# Shaping an antibody interface against the enterocin A immunity protein

The target was the enterocin A immunity protein of Lactobacillales, or possibly one domain of it: MKAAETDPRKQAQQLIHDLYNRLIKRENPPETVTDITDVLLQVYRKLDNEKNPAALVNRLVNYIYRVGFDNKVHFDKAEEQLIIDLGTISNRAGFNGVYRSDAGNKAQFYSVFDR

The starting binder was an antibody Fv: VH: EVQLVESGGGLVQPGGSLRLSCAASGFTFSEFYMNWVRQAPGKGLEWVGEIKSKANGGTTHYAESVKGRFTISRDDSKNSLYLQMNSLKTEDTAVYYCARLVFPLNFDYHPEYGLDPWGQGTTVTVSS VL: DIVMTQTPLSLSVTPGQPASISCKSSQSLRFMSSINVLNWVLQKPGQSPQRLIYEASNRSSGVPDRFSGSGSGTDFTLKISRVEAEDVGVYYCMQLELPKTFGQGTKLEIK

In silico complex, binder last:
Amino acid sequence: MKAAETDPRKQAQQLIHDLYNRLIKRENPPETVTDITDVLLQVYRKLDNEKNPAALVNRLVNYIYRVGFDNKVHFDKAEEQLIIDLGTISNRAGFNGVYRSDAGNKAQFYSVFDR
Amino acid sequence: EVQLVESGGGLVQPGGSLRLSCAASGFTFSEFYMNWVRQAPGKGLEWVGEIKSKANGGTTHYAESVKGRFTISRDDSKNSLYLQMNSLKTEDTAVYYCARLVFPLNFDYHPEYGLDPWGQGTTVTVSS
Amino acid sequence: DIVMTQTPLSLSVTPGQPASISCKSSQSLRFMSSINVLNWVLQKPGQSPQRLIYEASNRSSGVPDRFSGSGSGTDFTLKISRVEAEDVGVYYCMQLELPKTFGQGTKLEIK
Repeated sequence: MKAAETDPRKQAQQLIHDLYNRLIKRENPPETVTDITDVLLQVYRKLDNEKNPAALVNRLVNYIYRVGFDNKVHFDKAEEQLIIDLGTISNRAGFNGVYRSDAGNKAQFYSVFDR
Repeated sequence: EVQLVESGGGLVQPGGSLRLSCAASGFTFSEFYMNWVRQAPGKGLEWVGEIKSKANGGTTHYAESVKGRFTISRDDSKNSLYLQMNSLKTEDTAVYYCARLVFPLNFDYHPEYGLDPWGQGTTVTVSS
Repeated sequence: DIVMTQTPLSLSVTPGQPASISCKSSQSLRFMSSINVLNWVLQKPGQSPQRLIYEASNRSSGVPDRFSGSGSGTDFTLKISRVEAEDVGVYYCMQLELPKTFGQGTKLEIK
């Protein structure tokens, strides 16, 4: 827990990995849950080379909240805690977030060529 | 100052049509979901519908009582929200308010979530 | 549709006395562990509605601290510790899932 506790990039990757593994086990998930797992995997990969990992994690958390609320996705207590912990990490790392009009848009996590 | 100003209300016969406008100022209109809420004379508030920001799909949702008859649209270049009302009924008589939806960004920096602000309202009367 | 039930529907209060309004939803309004998607809205006589409370318990900017909201899940309460003349109006609870719905309103009057 030493490196993950003091390195917000690695802490975020661990939480993303855990959340992904829980969500991917759902049988016959609604499209929104599949979209969330796709975005989790994309963010996990991008965090290795991300200039501003706290901002990327903040956009991930806002995405999950936006699409989860809009599509009435239920998270169990363990999944909910992982999402909360992701938000806490981005804020402790000094993120200075601004409102984003595309918070619920999956495309924000993909390069032009991945689209 | 954040402001919403409705217009276009008036008297119309049953079966008629009317288009309401809501002019927004003091905020970046394109970033927000927008809502219509109405209030019949002497009655409580009733949600009419919502339109998402275009960045999040621009889709609409409606109360069952107006579905198929009312259409919400937006023009971000004019900072304007619209309500097209067709096949009007006497029970559509109400003051119509537009309202901005504010949604939280993250756990530690919650903006004030909900409908805020509301406009002053515009009156629609559907009567023979 | 989520049904919002307010009690009482009318309330007459002597100035300086407390007031309490109950709101119950037909389904839980809890989104994640920290968000109850419930507003309290006040419509003063002749005015448009204004948000008083967001997320069940947080005062909007400029709302006096004599207003407090509490509750979670399906049961919510708005309290006014000392009613003042400017508090007259109709109070609505509203839930913010789609389709959005309001309680019937509670009319607050001064005795």

Binder residues carry H: for the heavy chain or L: for the light chain, and target residues have no prefix. Numbering runs sequentially along each chain.

The site combined a helical face, bearing Y65, R66, F69 and D70, with loops around K72–D76 and N96–N105. CDR-H3 and the light chain gathered around the aromatic rings of Y65 and F69, while CDR-H1 and CDR-H2 met D70 and the loop around S101. All structures and binding outcomes here were computed, and none was measured in a laboratory.

## CDR-H3 and CDR-H2

The first candidate combined H:F107N and H:Y113L. H:F107 had rested against I84, and H:Y113 against F69. Together the changes were predicted to boost binding, and both were carried forward. H:L113 still met F69, suggesting that an aliphatic side chain could serve there. H:N107 only grazed N58 and F95, and H:S53 lost its hydrogen bond to the S101 backbone, so the contacts did not explain the gain.

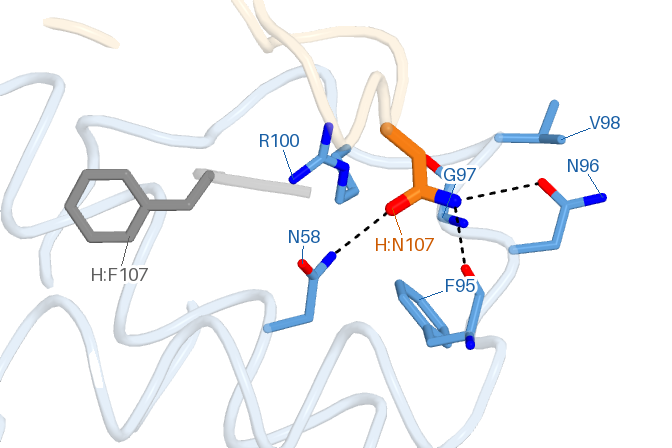
H:F107N near N58, F95 and G97, with the old binder laid onto the new pose, the old side chain gray, the new one orange and target residues blue. The close-ups each come from a single predicted structure, whose polar contacts are dashed; only those that persist from model to model count as bonds in the text.

Next came H:N56R with H:N106D. H:N56 had hydrogen-bonded to the backbone of G104 and N105, whereas H:N106 had no consistent partner. This candidate was predicted to bind far worse than the best design so far and was dropped. It could not be placed reliably on the target. Arginine may have been too long for a position so near the target backbone, although the added aspartate could also have been responsible.

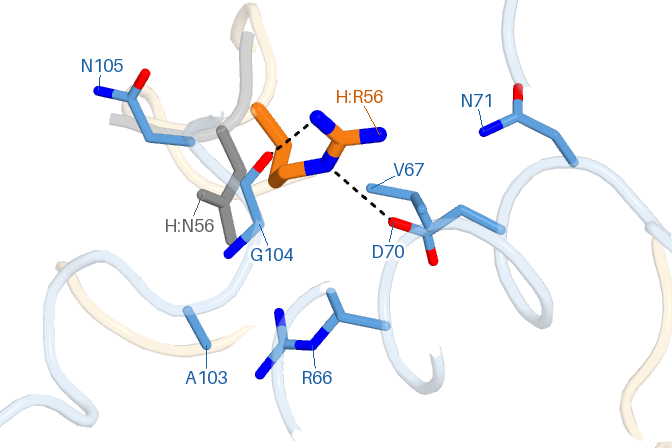
H:N56R with R66, D70, G104 and N105.

## CDR-L1 and CDR-H2

L:V37I enlarged a side chain that lay against F69. The change was predicted to be tolerated, with binding about the same, and valine was retained. Isoleucine touched the same ring, so its extra carbon apparently added little.

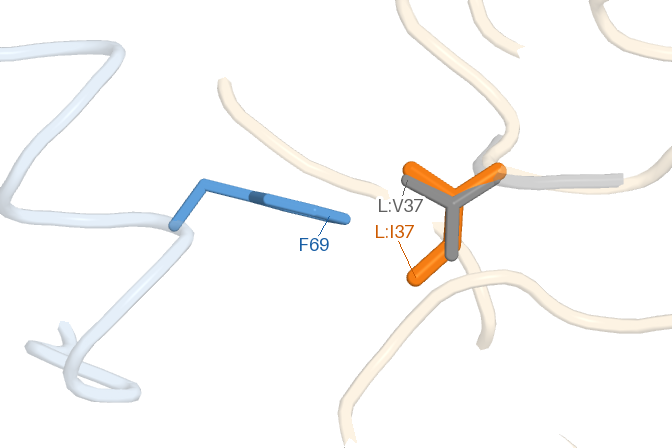
L:V37I beside F69.

Another candidate paired H:N56L, at the asparagine bonded to G104 and N105, with L:F31N, at a ring nestled against Y65, G68 and F69. The pair was predicted to be severely damaging and was set aside. No dependable pose emerged. Leucine cannot form side-chain hydrogen bonds, and asparagine offers little nonpolar surface, so either change might have been costly.

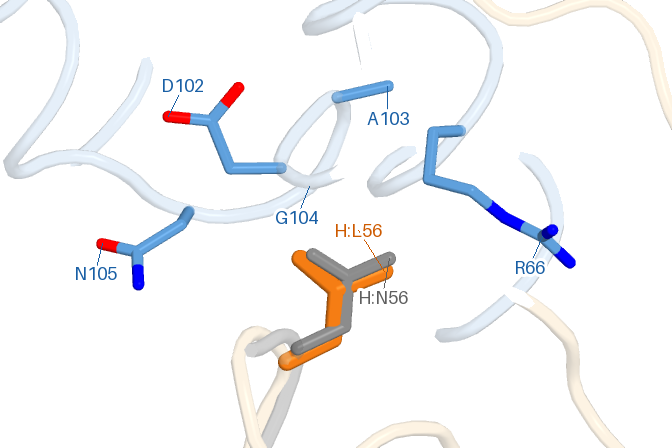
H:N56L near D102, G104 and N105, with the variant laid onto the earlier design's pose.

H:S53T and L:S33E were then tried together. H:S53 by now lacked a stable contact, while L:S33 hydrogen-bonded to E80. The combination was predicted to be advantageous and became the best design so far. H:T53 regained the bond to the S101 backbone, perhaps because its branched side chain held the hydroxyl in place. L:E33 bonded to E80 through its own backbone. Neither change was tested alone, so the credit could not be divided.

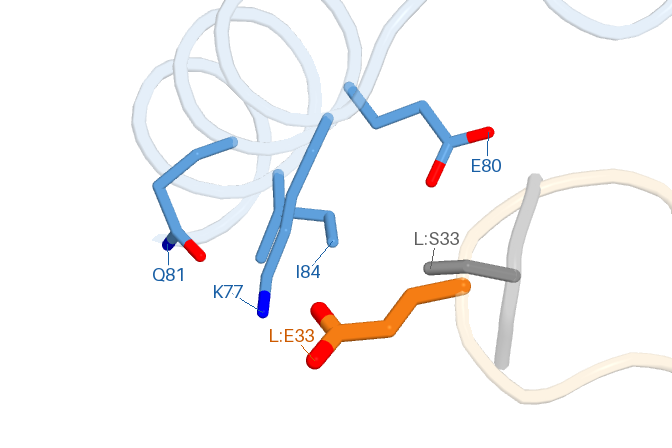
L:S33E among K77, E80, Q81 and I84.

## Around D70 and K72

H:Y33R and L:L98R brought in positive charge. H:Y33 had lain against R66 and D70 and hydrogen-bonded to the latter, and the backbone of L:L98 had bonded to K72. The changes were predicted to diminish binding sharply, and neither was kept. In a shifted pose, H:R33 formed salt bridges with D70 and D102 but sat near the positive R66, while L:R98 merely brushed D70. The salt bridge from H:K52 to D70 and the bond from H:T53 to S101 disappeared. The new ion pairs apparently could not offset the repulsion and the lost contacts.

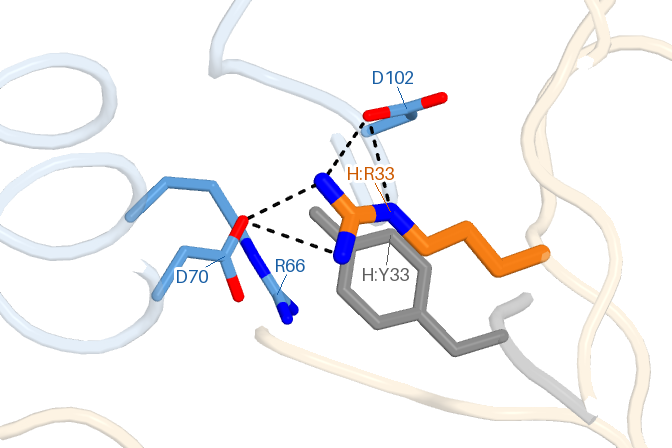
H:Y33R with R66, D70 and D102.

## The G97 loop and the F69 patch

H:P104N replaced a CDR-H3 proline that had no lasting contact with the target. The candidate was predicted to bind far better and became the best design so far. H:N104 settled against G97 and hydrogen-bonded to its backbone. Its neighbors also rearranged: H:F103 reached Y99, H:L105 reached Y65 and H:N106 reached V61, while some contacts with N62 were lost. Proline restricts the backbone and donates no hydrogen bond, so asparagine plausibly supplied both a polar anchor and the freedom to fit.

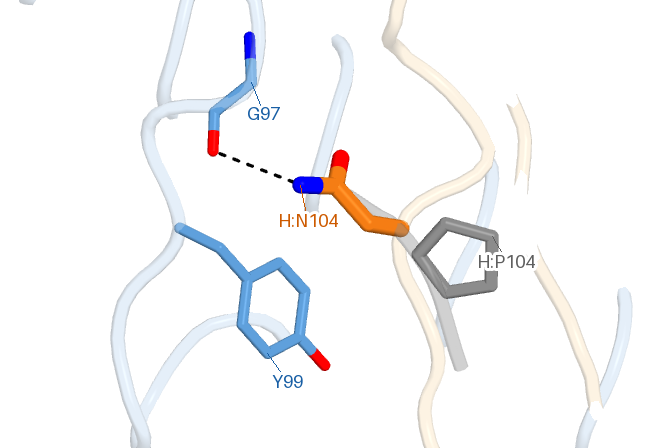
H:P104N beside G97 and Y99.

L:E97D shortened a CDR-L3 side chain that leaned on F69, without altering its charge. It was predicted to be highly damaging, and glutamate stayed. L:D97 touched K72 instead, and CDR-H3 gained contacts through H:Y109 while H:N104 lost G97 and H:N106 lost V61. The glutamate's length probably mattered, showing how a conservative change can have effects across chains.

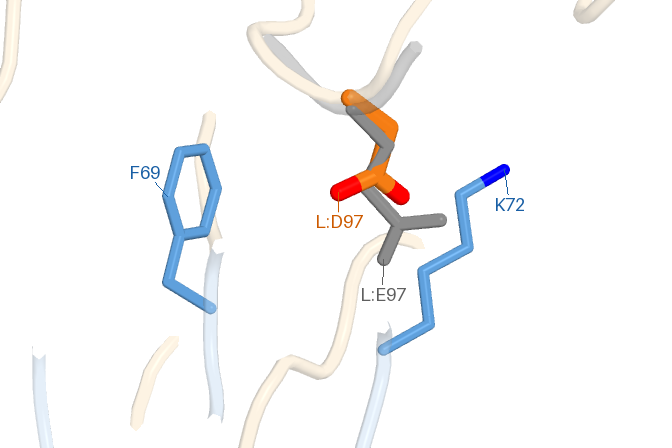
L:E97D with F69 and K72.

## The aromatic residues around R66

H:F103Y was combined with H:N104L. H:F103 had contacted Y65, R66, F69 and Y99, and H:N104 had bonded to G97. This candidate was predicted to bind much worse and was discarded. H:Y103 hydrogen-bonded to the R66 backbone but no longer met F69 or Y99. H:L104 scarcely reached G97, and H:N106 lost V61, Y65 and N91. Removing the amide at H:104 was a likely cause, though the added hydroxyl may also have displaced the ring.

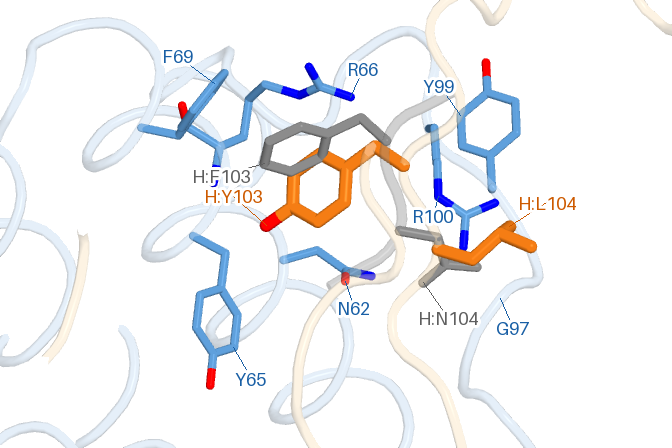
H:F103Y and H:N104L with Y65, R66, F69, G97 and Y99.

H:Y33W exchanged the tyrosine that now both touched and hydrogen-bonded to R66 and D70. This single change was predicted to diminish binding greatly and was not adopted. Tryptophan kept the packing but not the hydrogen bonds, and nearby H:N56 lost its bond to G104. The position seemed to need tyrosine's hydroxyl, its smaller ring, or both.

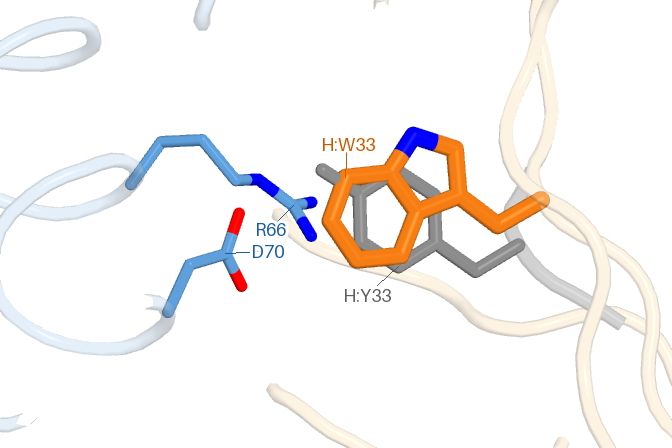
H:Y33W beside R66 and D70.

H:F103R put a charged side chain in place of the ring lying among Y65, R66, F69 and Y99. It was predicted to be very damaging, so phenylalanine remained. The pose was too uncertain to read, but arginine would plausibly sacrifice aromatic packing and be repelled by R66.

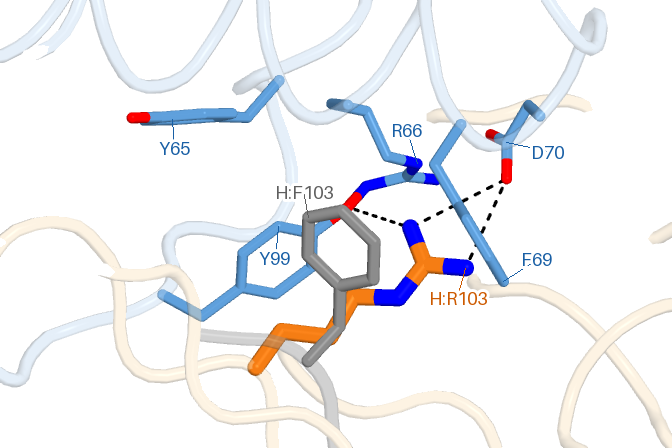
H:F103R among Y65, R66, F69, D70 and Y99.

## N91 and the flanking loops

H:Y33S came with H:D108L. H:Y33 had bonded to R66 and D70, while H:D108 had bonded to N91 and, through its backbone, to N96. Predicted to bind far worse, this candidate was also dropped. H:S33 still bonded to R66 but lost D70. H:L108 lay against V61, Y65 and I84, and H:N104 let go of G97. Serine was probably too short, and leucine may have drawn CDR-H3 away from its polar partners.

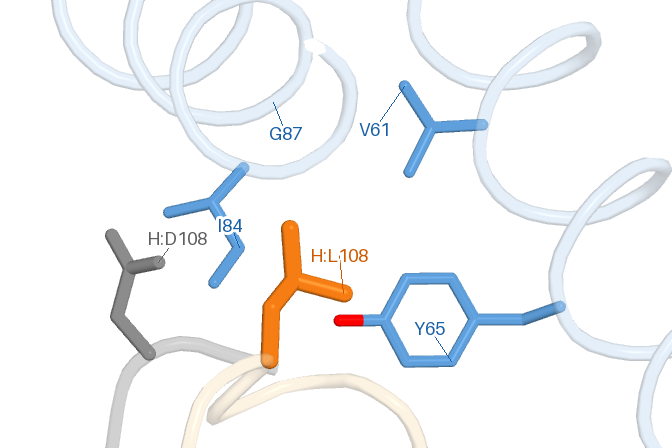
H:D108L with V61, Y65, I84 and G87, the old binder laid onto the new pose.

H:N56D altered the residue that touched D102 and G104 and bonded to the backbone of G104 and N105. The change was predicted to be tolerated with no clear gain, so asparagine was kept. Aspartate preserved all these contacts. Together with the arginine and leucine candidates, each of which carried a second change, this suggested a preference for a short hydrogen-bond acceptor.

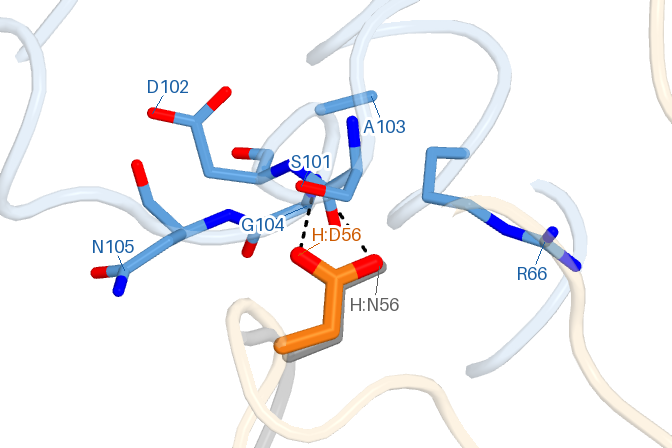
H:N56D with D102, G104 and N105.

H:D108G was paired with L:E33F. H:D108 had engaged N91 and N96, while L:E33 now bonded to H74 and rested on D76 and K77. The pair was predicted to diminish binding substantially and was not retained. H:G108 hardly touched N91, and H:N104 again lost G97. L:F33 lay against D76, K77 and E80 and made a backbone hydrogen bond with F75. Both candidates lacking H:D108 disturbed CDR-H3, hinting that aspartate steadied the loop, though neither isolated its role.

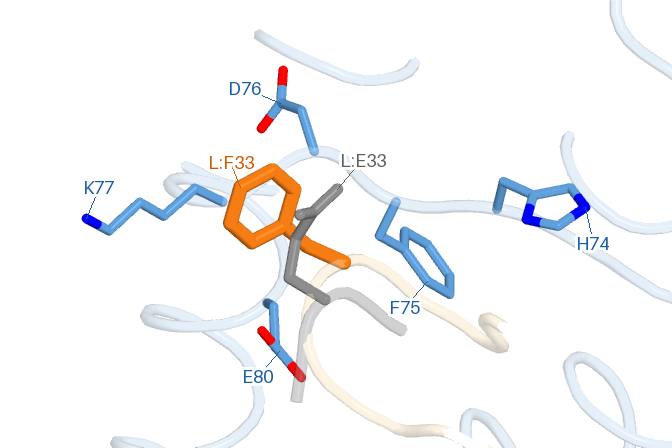
L:E33F among H74, F75, D76, K77 and E80.

## The whole interface

The best design overall carried H:S53T, H:P104N, H:F107N, H:Y113L and L:S33E. It was predicted to bind far better than the start, with a confidently modelled interface.

Its sequence was: VH: EVQLVESGGGLVQPGGSLRLSCAASGFTFSEFYMNWVRQAPGKGLEWVGEIKTKANGGTTHYAESVKGRFTISRDDSKNSLYLQMNSLKTEDTAVYYCARLVFNLNNDYHPELGLDPWGQGTTVTVSS VL: DIVMTQTPLSLSVTPGQPASISCKSSQSLRFMESINVLNWVLQKPGQSPQRLIYEASNRSSGVPDRFSGSGSGTDFTLKISRVEAEDVGVYYCMQLELPKTFGQGTKLEIK

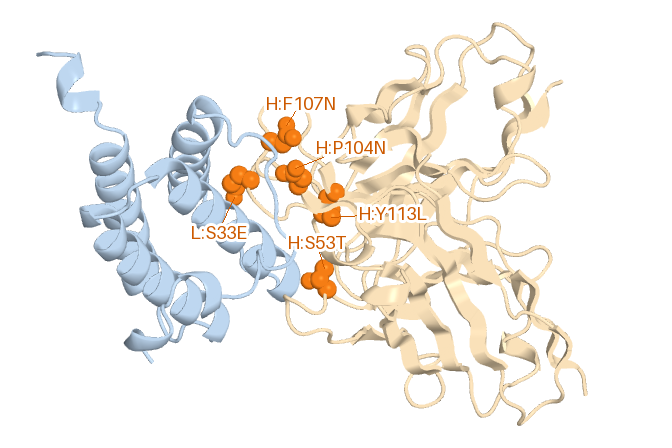
The final complex, with the target pale blue, the binder pale orange and side chains that differ from the start as orange spheres.

Against this target, the predictions favored nonpolar cover for Y65 and F69. This came from phenylalanines at H:103 and L:31, leucine at H:113 and valine or isoleucine at L:37, with the full length of glutamate at L:97. At R66 and D70, they favored tyrosine at H:33 alongside the salt bridge from H:K52.

Along N91 and the following loop, they favored compact polar side chains: most clearly asparagine at H:104, then asparagine or aspartate at H:56 and, on the evidence of paired changes, threonine at H:53 and aspartate at H:108. They argued against placing arginine near R66, shortening L:E97, replacing H:Y33 even with another large aromatic, or trading these polar anchors for hydrophobic bulk.